# Nanobody mutations against a Clostridium DUF3006 protein

The target was a DUF3006 domain-containing protein from Clostridium, and the sequence used may represent just one domain of it.

Target sequence: MKATIIKFEGICAICKTEDLSVIAIRKVNLPIEALEGDLLNIDTDTITIENKSIESPSDFKNDISLNLW

The binder was a 125-residue nanobody (VHH), numbered here sequentially along the chain rather than by an antibody scheme.

Starting sequence: QVQLQESGGGLVQPGGSLRLSCAASGFTISDYDMGWFRQAPGKEREFVAASYKRLRSTNYADSVKGRFTISTDNAKNTVYLQMNSLNSGDTAVYYCAARRLEPLYERKNGPADYWGQGTQVTVSS

Predicted structure:
Amino acid sequence: MKATIIKFEGICAICKTEDLSVIAIRKVNLPIEALEGDLLNIDTDTITIENKSIESPSDFKNDISLNLW
Amino acid sequence: QVQLQESGGGLVQPGGSLRLSCAASGFTISDYDMGWFRQAPGKEREFVAASYKRLRSTNYADSVKGRFTISTDNAKNTVYLQMNSLNSGDTAVYYCAARRLEPLYERKNGPADYWGQGTQVTVSS
Repeated sequence: MKATIIKFEGICAICKTEDLSVIAIRKVNLPIEALEGDLLNIDTDTITIENKSIESPSDFKNDISLNLW
Repeated sequence: QVQLQESGGGLVQPGGSLRLSCAASGFTISDYDMGWFRQAPGKEREFVAASYKRLRSTNYADSVKGRFTISTDNAKNTVYLQMNSLNSGDTAVYYCAARRLEPLYERKNGPADYWGQGTQVTVSS
């Protein structure tokens, strides 16, 4: 599964998946170099940074709907 | 065969209390995030409460904070919703939901893996 880091909140990174789901990843489970805008590759027991590219600065708008769940 | 079965709904006066139960079978609730949702007639289903197993925390919709309490009993494989100070806005069908824990992340939105059939709560006005 692939996901982009949208922002950091507390002990977690908030990420958006390719299918537009929202996930939280505890920072301890991230590669130490992970930053906002990084594309992650998430497997069953590993998380790696696939790309550190940003297509556009404006793509980081907080327009995603975060549901309580 | 997986099943979530809600019970404890009914008719209650404003200011009253109810406790909903959701008994799970076919899976162990200790391996799942458990939650409650509700749907009033003509409205979309809304989040009410969640118990996050990995984070050892709970979350509530703003409209129910301080009035509702989610809890679990792993020995009975059951999740509860204690509802106090009920008002007419709480009238809805209440659904129990279960979401599989993922090893490295927590889902913040998206569908639950299992849903109950729902139990009706009606607060008379």

The site on the target included the strand from Leu20 to Arg26, nearby residues such as Met1, Ile11 and Asn29, the stretch from Ile42 to Ile47, and the tail ending in Trp69.

Structures and outcomes alike were computed, so every verdict came from a prediction rather than an experiment. Each mutant was made from the best design so far and compared with it. The starting design could not be placed confidently on the target, which left its contacts unknown.

## Lys108Trp/Asn109Val

The first mutant made two polar CDR3 residues hydrophobic; neither had known contacts. The pair was worth a look, because it impaired predicted binding. The mutant had no reliable pose either, so no contact explained the loss, and the starting design was kept.

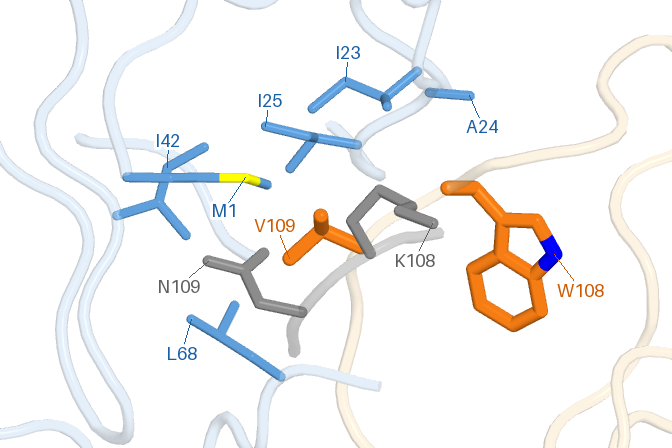
Lys108Trp/Asn109Val near target Met1, Ile23, Ala24 and Ile25, with the old binder laid onto the new pose (old side chains gray, new ones orange, target residues blue). Dashes in these pictures mark polar contacts in a single prediction; a bond that most other predictions lack is treated as absent in the text.

## Ala97Gly/Arg99Lys

In CDR3, Ala97 lost its methyl group and Arg99 became another cation, both with unknown partners. Given these mutations, the binder was predicted to bind worse, and they were dropped. Its placement stayed uncertain. Glycine may have loosened the base of the loop, but no contact supported that guess.

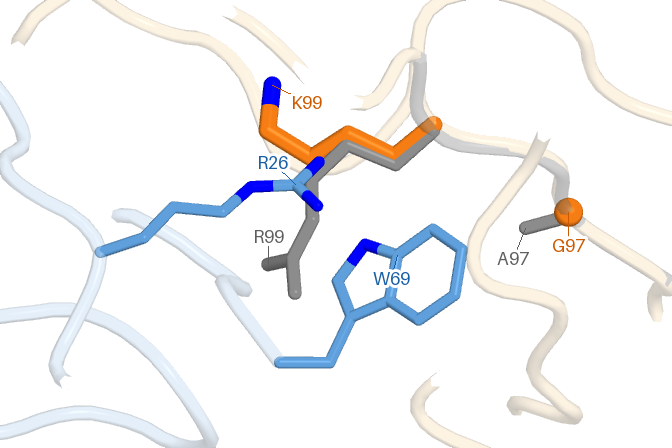
Ala97Gly/Arg99Lys with target Arg26 and Trp69, the old binder overlaid on the new pose.

## Gly35Ser/Tyr52Asn

This mutant added a small polar side chain in CDR1 and removed an aromatic ring in CDR2, again at positions without known contacts. The computed verdict was neutral. No trustworthy pose emerged, and neither mutation was kept.

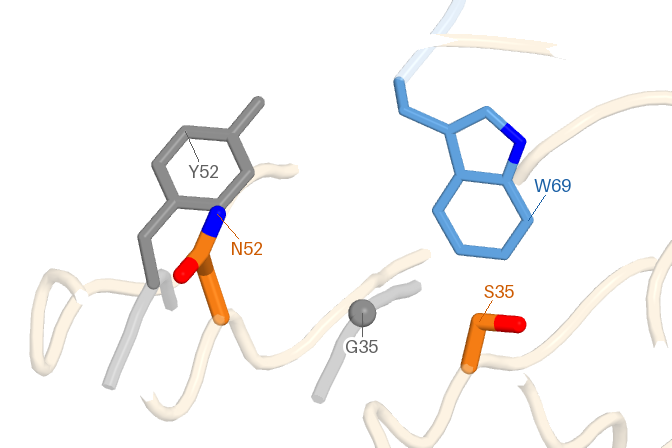
Gly35Ser/Tyr52Asn with target Trp69.

## Ala97Phe/Gly110Ala

Two small CDR3 residues, neither yet placed against the target, were enlarged. With both mutations applied, predicted binding went down, and they were discarded. The complex remained ill defined, so crowding within the loop was only a possible cause.

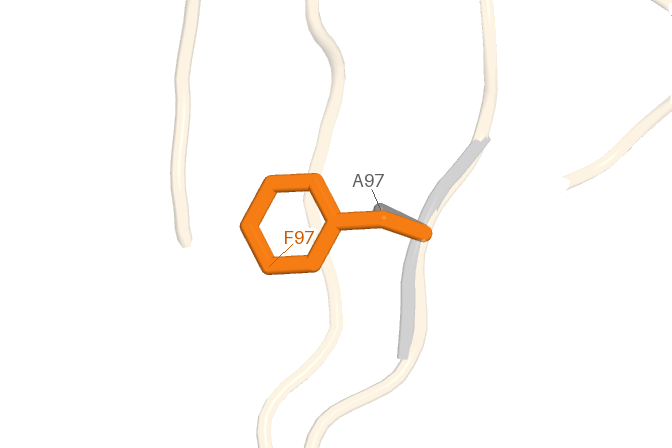
Ala97Phe, with the old binder laid onto the new pose and no target residue close enough to draw.

## Lys53Arg

Lys53 in CDR2, whose partners were unknown, became arginine, preserving its charge. The swap was of interest because it left predicted binding about where it was. It did not settle the binder's position, and lysine stayed.

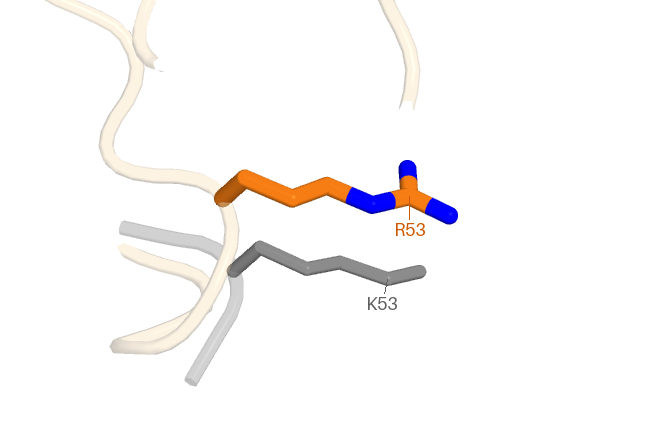
Lys53Arg, with no target residue near enough to be shown.

## Ala50Gly/Lys108Arg

Ala50 in CDR2 was trimmed to glycine and Lys108 in CDR3 became arginine; neither old residue had defined contacts. With this pair, the binder was expected to bind much as before, so the starting design remained the best design so far.

Contacts could nevertheless be read from this mutant. Binder Arg108 made a backbone-to-backbone hydrogen bond with target Val22 and lay against Val22, Ile23 and Ala24, while binder Gly50 grazed target Trp69. A readable pose did not by itself mean better predicted binding.

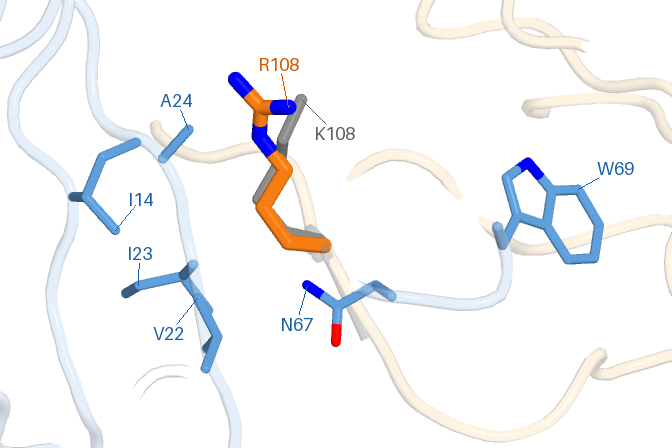
Lys108Arg with target Ile14, Val22, Ile23, Ala24, Asn67 and Trp69.

## Leu55Asp/Leu104Met

Two leucines with unknown partners were replaced, by an acid in CDR2 and a flexible hydrophobic residue in CDR3. The predicted verdict was a loss, and both mutations were set aside. With no dependable pose, the cause stayed open.

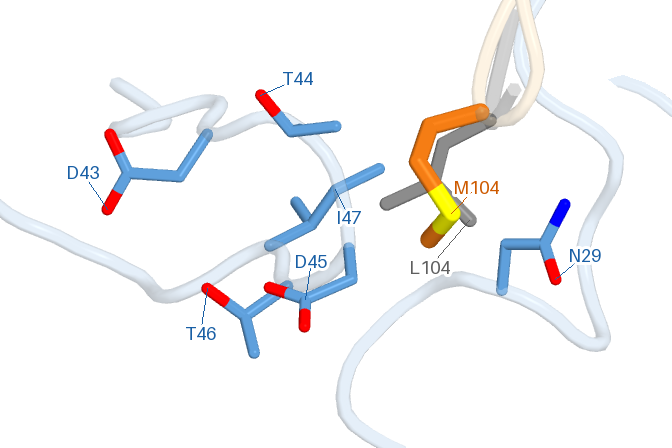
Leu104Met with target Asn29 and the stretch from Asp43 to Ile47.

## Leu55Lys/Lys108Leu

This mutant added a positive charge to CDR2 and removed one from CDR3, at positions whose original contacts were unknown. When the pair was applied, predicted binding went up, and the mutant became the best design so far.

Binder Leu108 hydrogen-bonded to target Val22, backbone to backbone, and packed against Val22, Ile23, Ala24 and Leu66. Binder Lys55 found no consistent partner. Arginine at 108 had made the same backbone bond, so leucine may simply have suited this nonpolar patch better. Tryptophan had been part of a losing pair, which suggested that size might also matter. No mutant isolated either position.

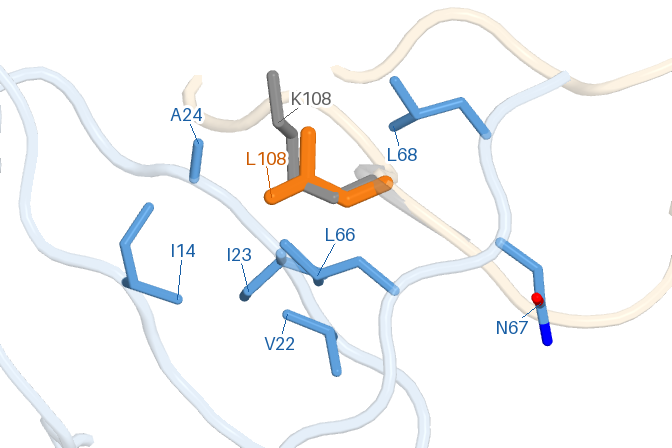
Lys108Leu among target Ile14, Val22 to Ala24 and Leu66 to Leu68.

## Asp33Phe/Asn109Tyr

Two polar binder residues became aromatic. Asp33 in CDR1 had rested on target Trp69, and Asn109 in CDR3 had touched target Ser21, Val22 and Asn67 while hydrogen-bonding to the Val22 backbone. The pair deserved a look, because it weakened predicted binding; it was not kept.

The binder could no longer be placed with confidence. Tyrosine probably could not reproduce the short amide's hydrogen bond, although Phe33 may have contributed.

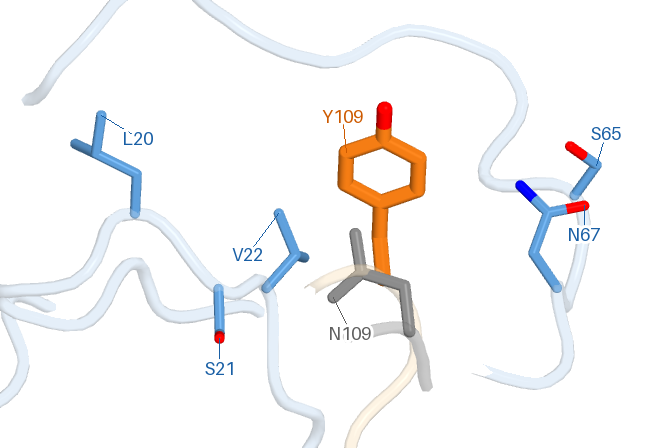
Asn109Tyr with target Leu20, Ser21, Val22, Ser65 and Asn67.

## Asp33Asn/Ala112Pro

Binder Asp33 lost its charge and Ala112 in CDR3 became proline; both had lain against target Trp69. Given these mutations, the binder was predicted to bind far better, and both were carried forward.

The new residues still touched Trp69, and the added contacts appeared in CDR2. Binder Lys53 and Arg54 gained backbone hydrogen bonds to target Arg26, and binder Lys55 formed a salt bridge with target Glu9. A neutral amide may have been easier to bury beside the indole ring, and proline may have stiffened CDR3, but their shares could not be separated.

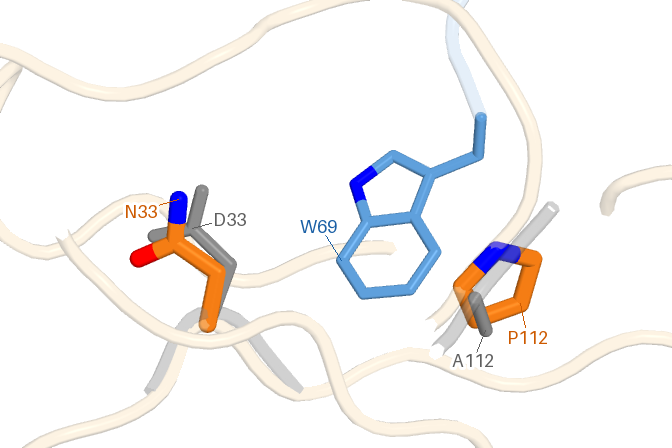
Asp33Asn/Ala112Pro with target Trp69, the old binder superimposed on the new pose.

## Arg99Ile/Asn109Met

Two CDR3 residues became hydrophobic. Arg99 had packed against target Trp69, and Asn109 had contacted target Ser21 and Val22, with a hydrogen bond to the latter's backbone. The computed verdict was a large loss, and the mutant was dropped.

The pose became unreliable again. Methionine lacks the amide for that bond, and branched isoleucine lacks arginine's reach and flat end group, so either mutation could have removed an anchor.

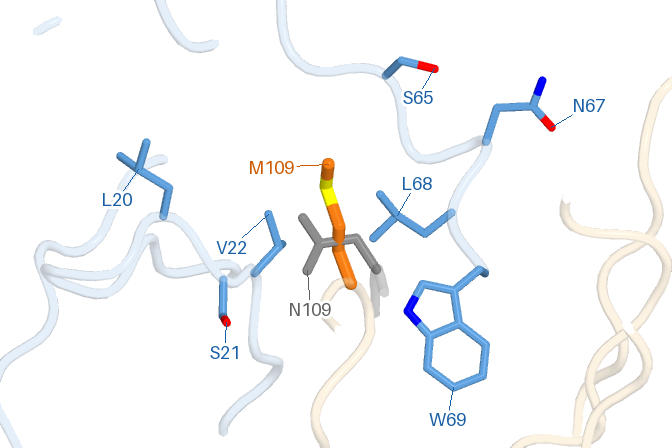
Asn109Met with target Leu20 to Val22, Ser65 and Asn67 to Trp69.

## Asn33Asp/Arg56Gly

Binder Asn33, which had sat against target Trp69, reverted to aspartate. Arg56 in CDR2, which had touched target Ile11 near the like-charged Arg26, became glycine. With both applied, predicted binding fell sharply, and neither was retained.

Asp33 only brushed Trp69, and Gly56 made no lasting contact. The CDR2 hydrogen bonds to target Arg26 and the salt bridge to Glu9 disappeared. Any relief of charge repulsion was apparently outweighed by lost packing, a looser CDR2 or the restored charge at 33.

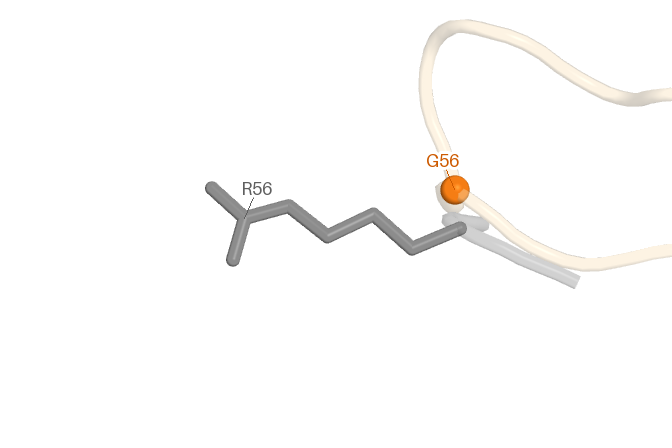
Arg56Gly, with the old binder laid onto the new pose and no target residue within drawing range.

## Gly110Ser

Gly110 in CDR3, which had only skimmed target Trp69, became serine. This mutation merited attention, because it severely impaired predicted binding. Glycine was kept.

Ser110 gained a backbone-to-backbone hydrogen bond with Trp69, but binder Tyr52 lost its packing on that residue, Lys53 its bond to target Arg26, and Lys55 its salt bridge to target Glu9. The loop probably needed glycine's small size or backbone freedom for the rest of the binder to sit well.

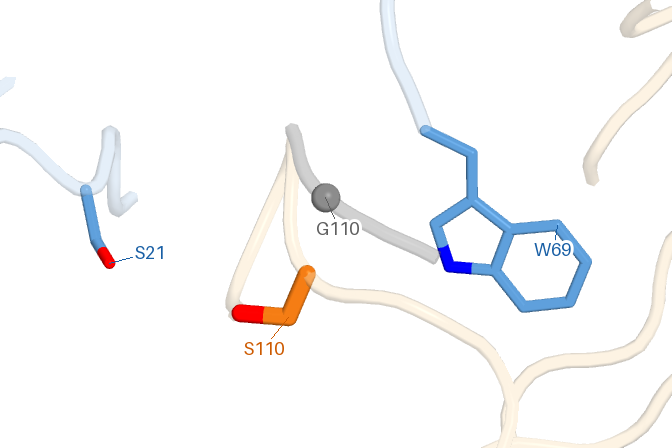
Gly110Ser with target Ser21 and Trp69.

## Arg54Ile

Arg54 in CDR2, which had made a backbone hydrogen bond to target Arg26, became isoleucine. Given this mutation, the binder was expected to bind better, and it became the best design so far.

Ile54 kept the backbone bond, while the salt bridge from binder Lys55 to target Glu9 was lost and so appeared dispensable. No new contact explained the gain. One possibility was that removing a cation from a strongly positive loop eased its approach to Arg26.

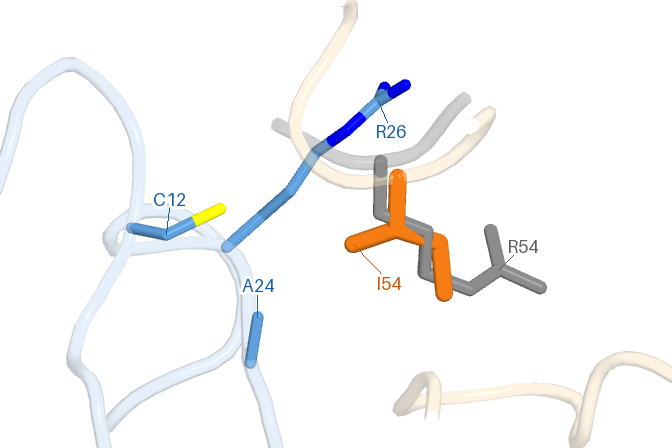
Arg54Ile with target Cys12, Ala24 and Arg26.

## Tyr105His

Tyr105 in CDR3, which had packed against target Met1, Ile23 and Ile42, became histidine. The predicted verdict was neutral, and tyrosine stayed. His105 touched Met1 and Ile23 but no longer reached Ile42, suggesting that a smaller ring could supply most of the useful packing.

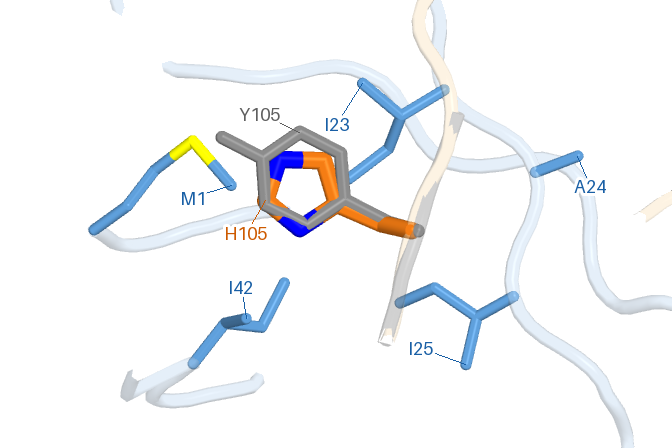
Tyr105His with target Met1, Ile23, Ala24, Ile25 and Ile42.

## Tyr105Glu

The same tyrosine, lying on target Met1, Ile23 and Ile42, was changed to glutamate. With this mutation applied, predicted binding went down, and it was rejected.

Glu105 touched Met1 and Ile23 just as histidine had, so losing Ile42 was unlikely to be the explanation. More probably, the cost came from placing a charge on a nonpolar patch or from giving up the ring.

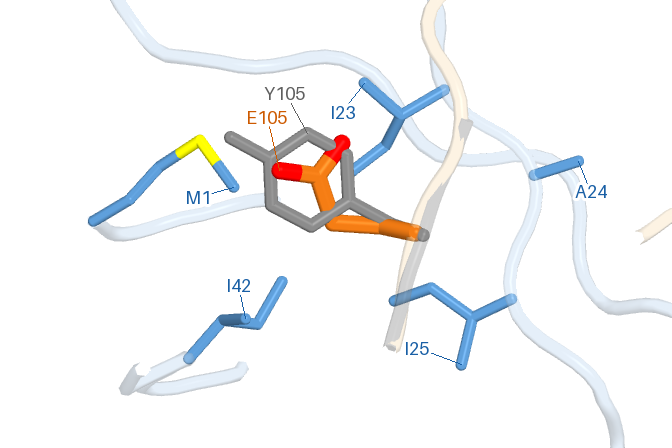
Tyr105Glu with target Met1, Ile23, Ala24, Ile25 and Ile42.

## Asp33Asn/Arg54Ile/Leu55Lys/Lys108Leu/Ala112Pro

The best design overall carried these five mutations. It had a confidently modelled interface and was predicted to bind far better than the starting design.

Final sequence: QVQLQESGGGLVQPGGSLRLSCAASGFTISDYNMGWFRQAPGKEREFVAASYKIKRSTNYADSVKGRFTISTDNAKNTVYLQMNSLNSGDTAVYYCAARRLEPLYERLNGPPDYWGQGTQVTVSS

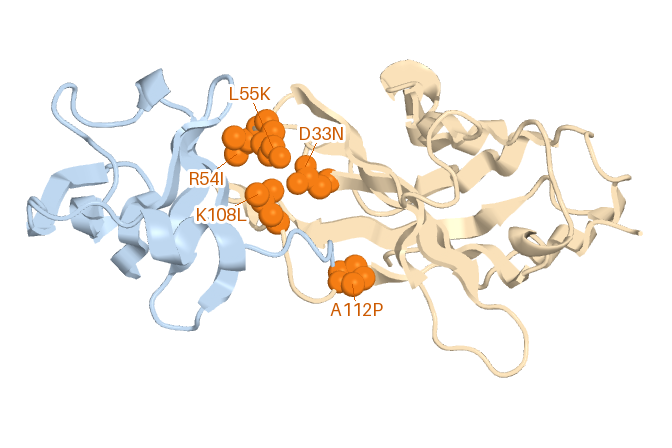
The whole final complex, with the target pale blue, the binder pale orange and the side chains that differ from the start as orange spheres.

## What the predictions favored

CDR3 carried much of the modelled interface along the target's strand, with binder Glu106 and Leu108 pairing backbones with target Ala24 and Val22. The predictions favored leucine at 108 and asparagine at 109, although both positions were only ever mutated alongside another. Binder position 105 did best with a ring, either tyrosine or histidine, and Leu104 lay against target Asn29 and Asp45 to Ile47.

Target Trp69 formed a second anchor, contacted by binder Phe37, Ala50, Arg99 and Pro112. Here the predictions favored neutral Asn33 together with Pro112, and glycine at 110. CDR2 supplied a third anchor through backbone hydrogen bonds from positions 53 and 54 to target Arg26. Isoleucine was preferred to arginine at 54, while binder Arg56 packed against target Ile11 and Arg26.

The clearest things to avoid were serine at binder position 110 and glutamate at 105, each of which lowered predicted binding on its own. On the weaker evidence of paired mutations, the predictions also argued against replacing Asn109 with a hydrophobic or aromatic residue, changing Ala97 or Arg99, or removing the side chain of Arg56.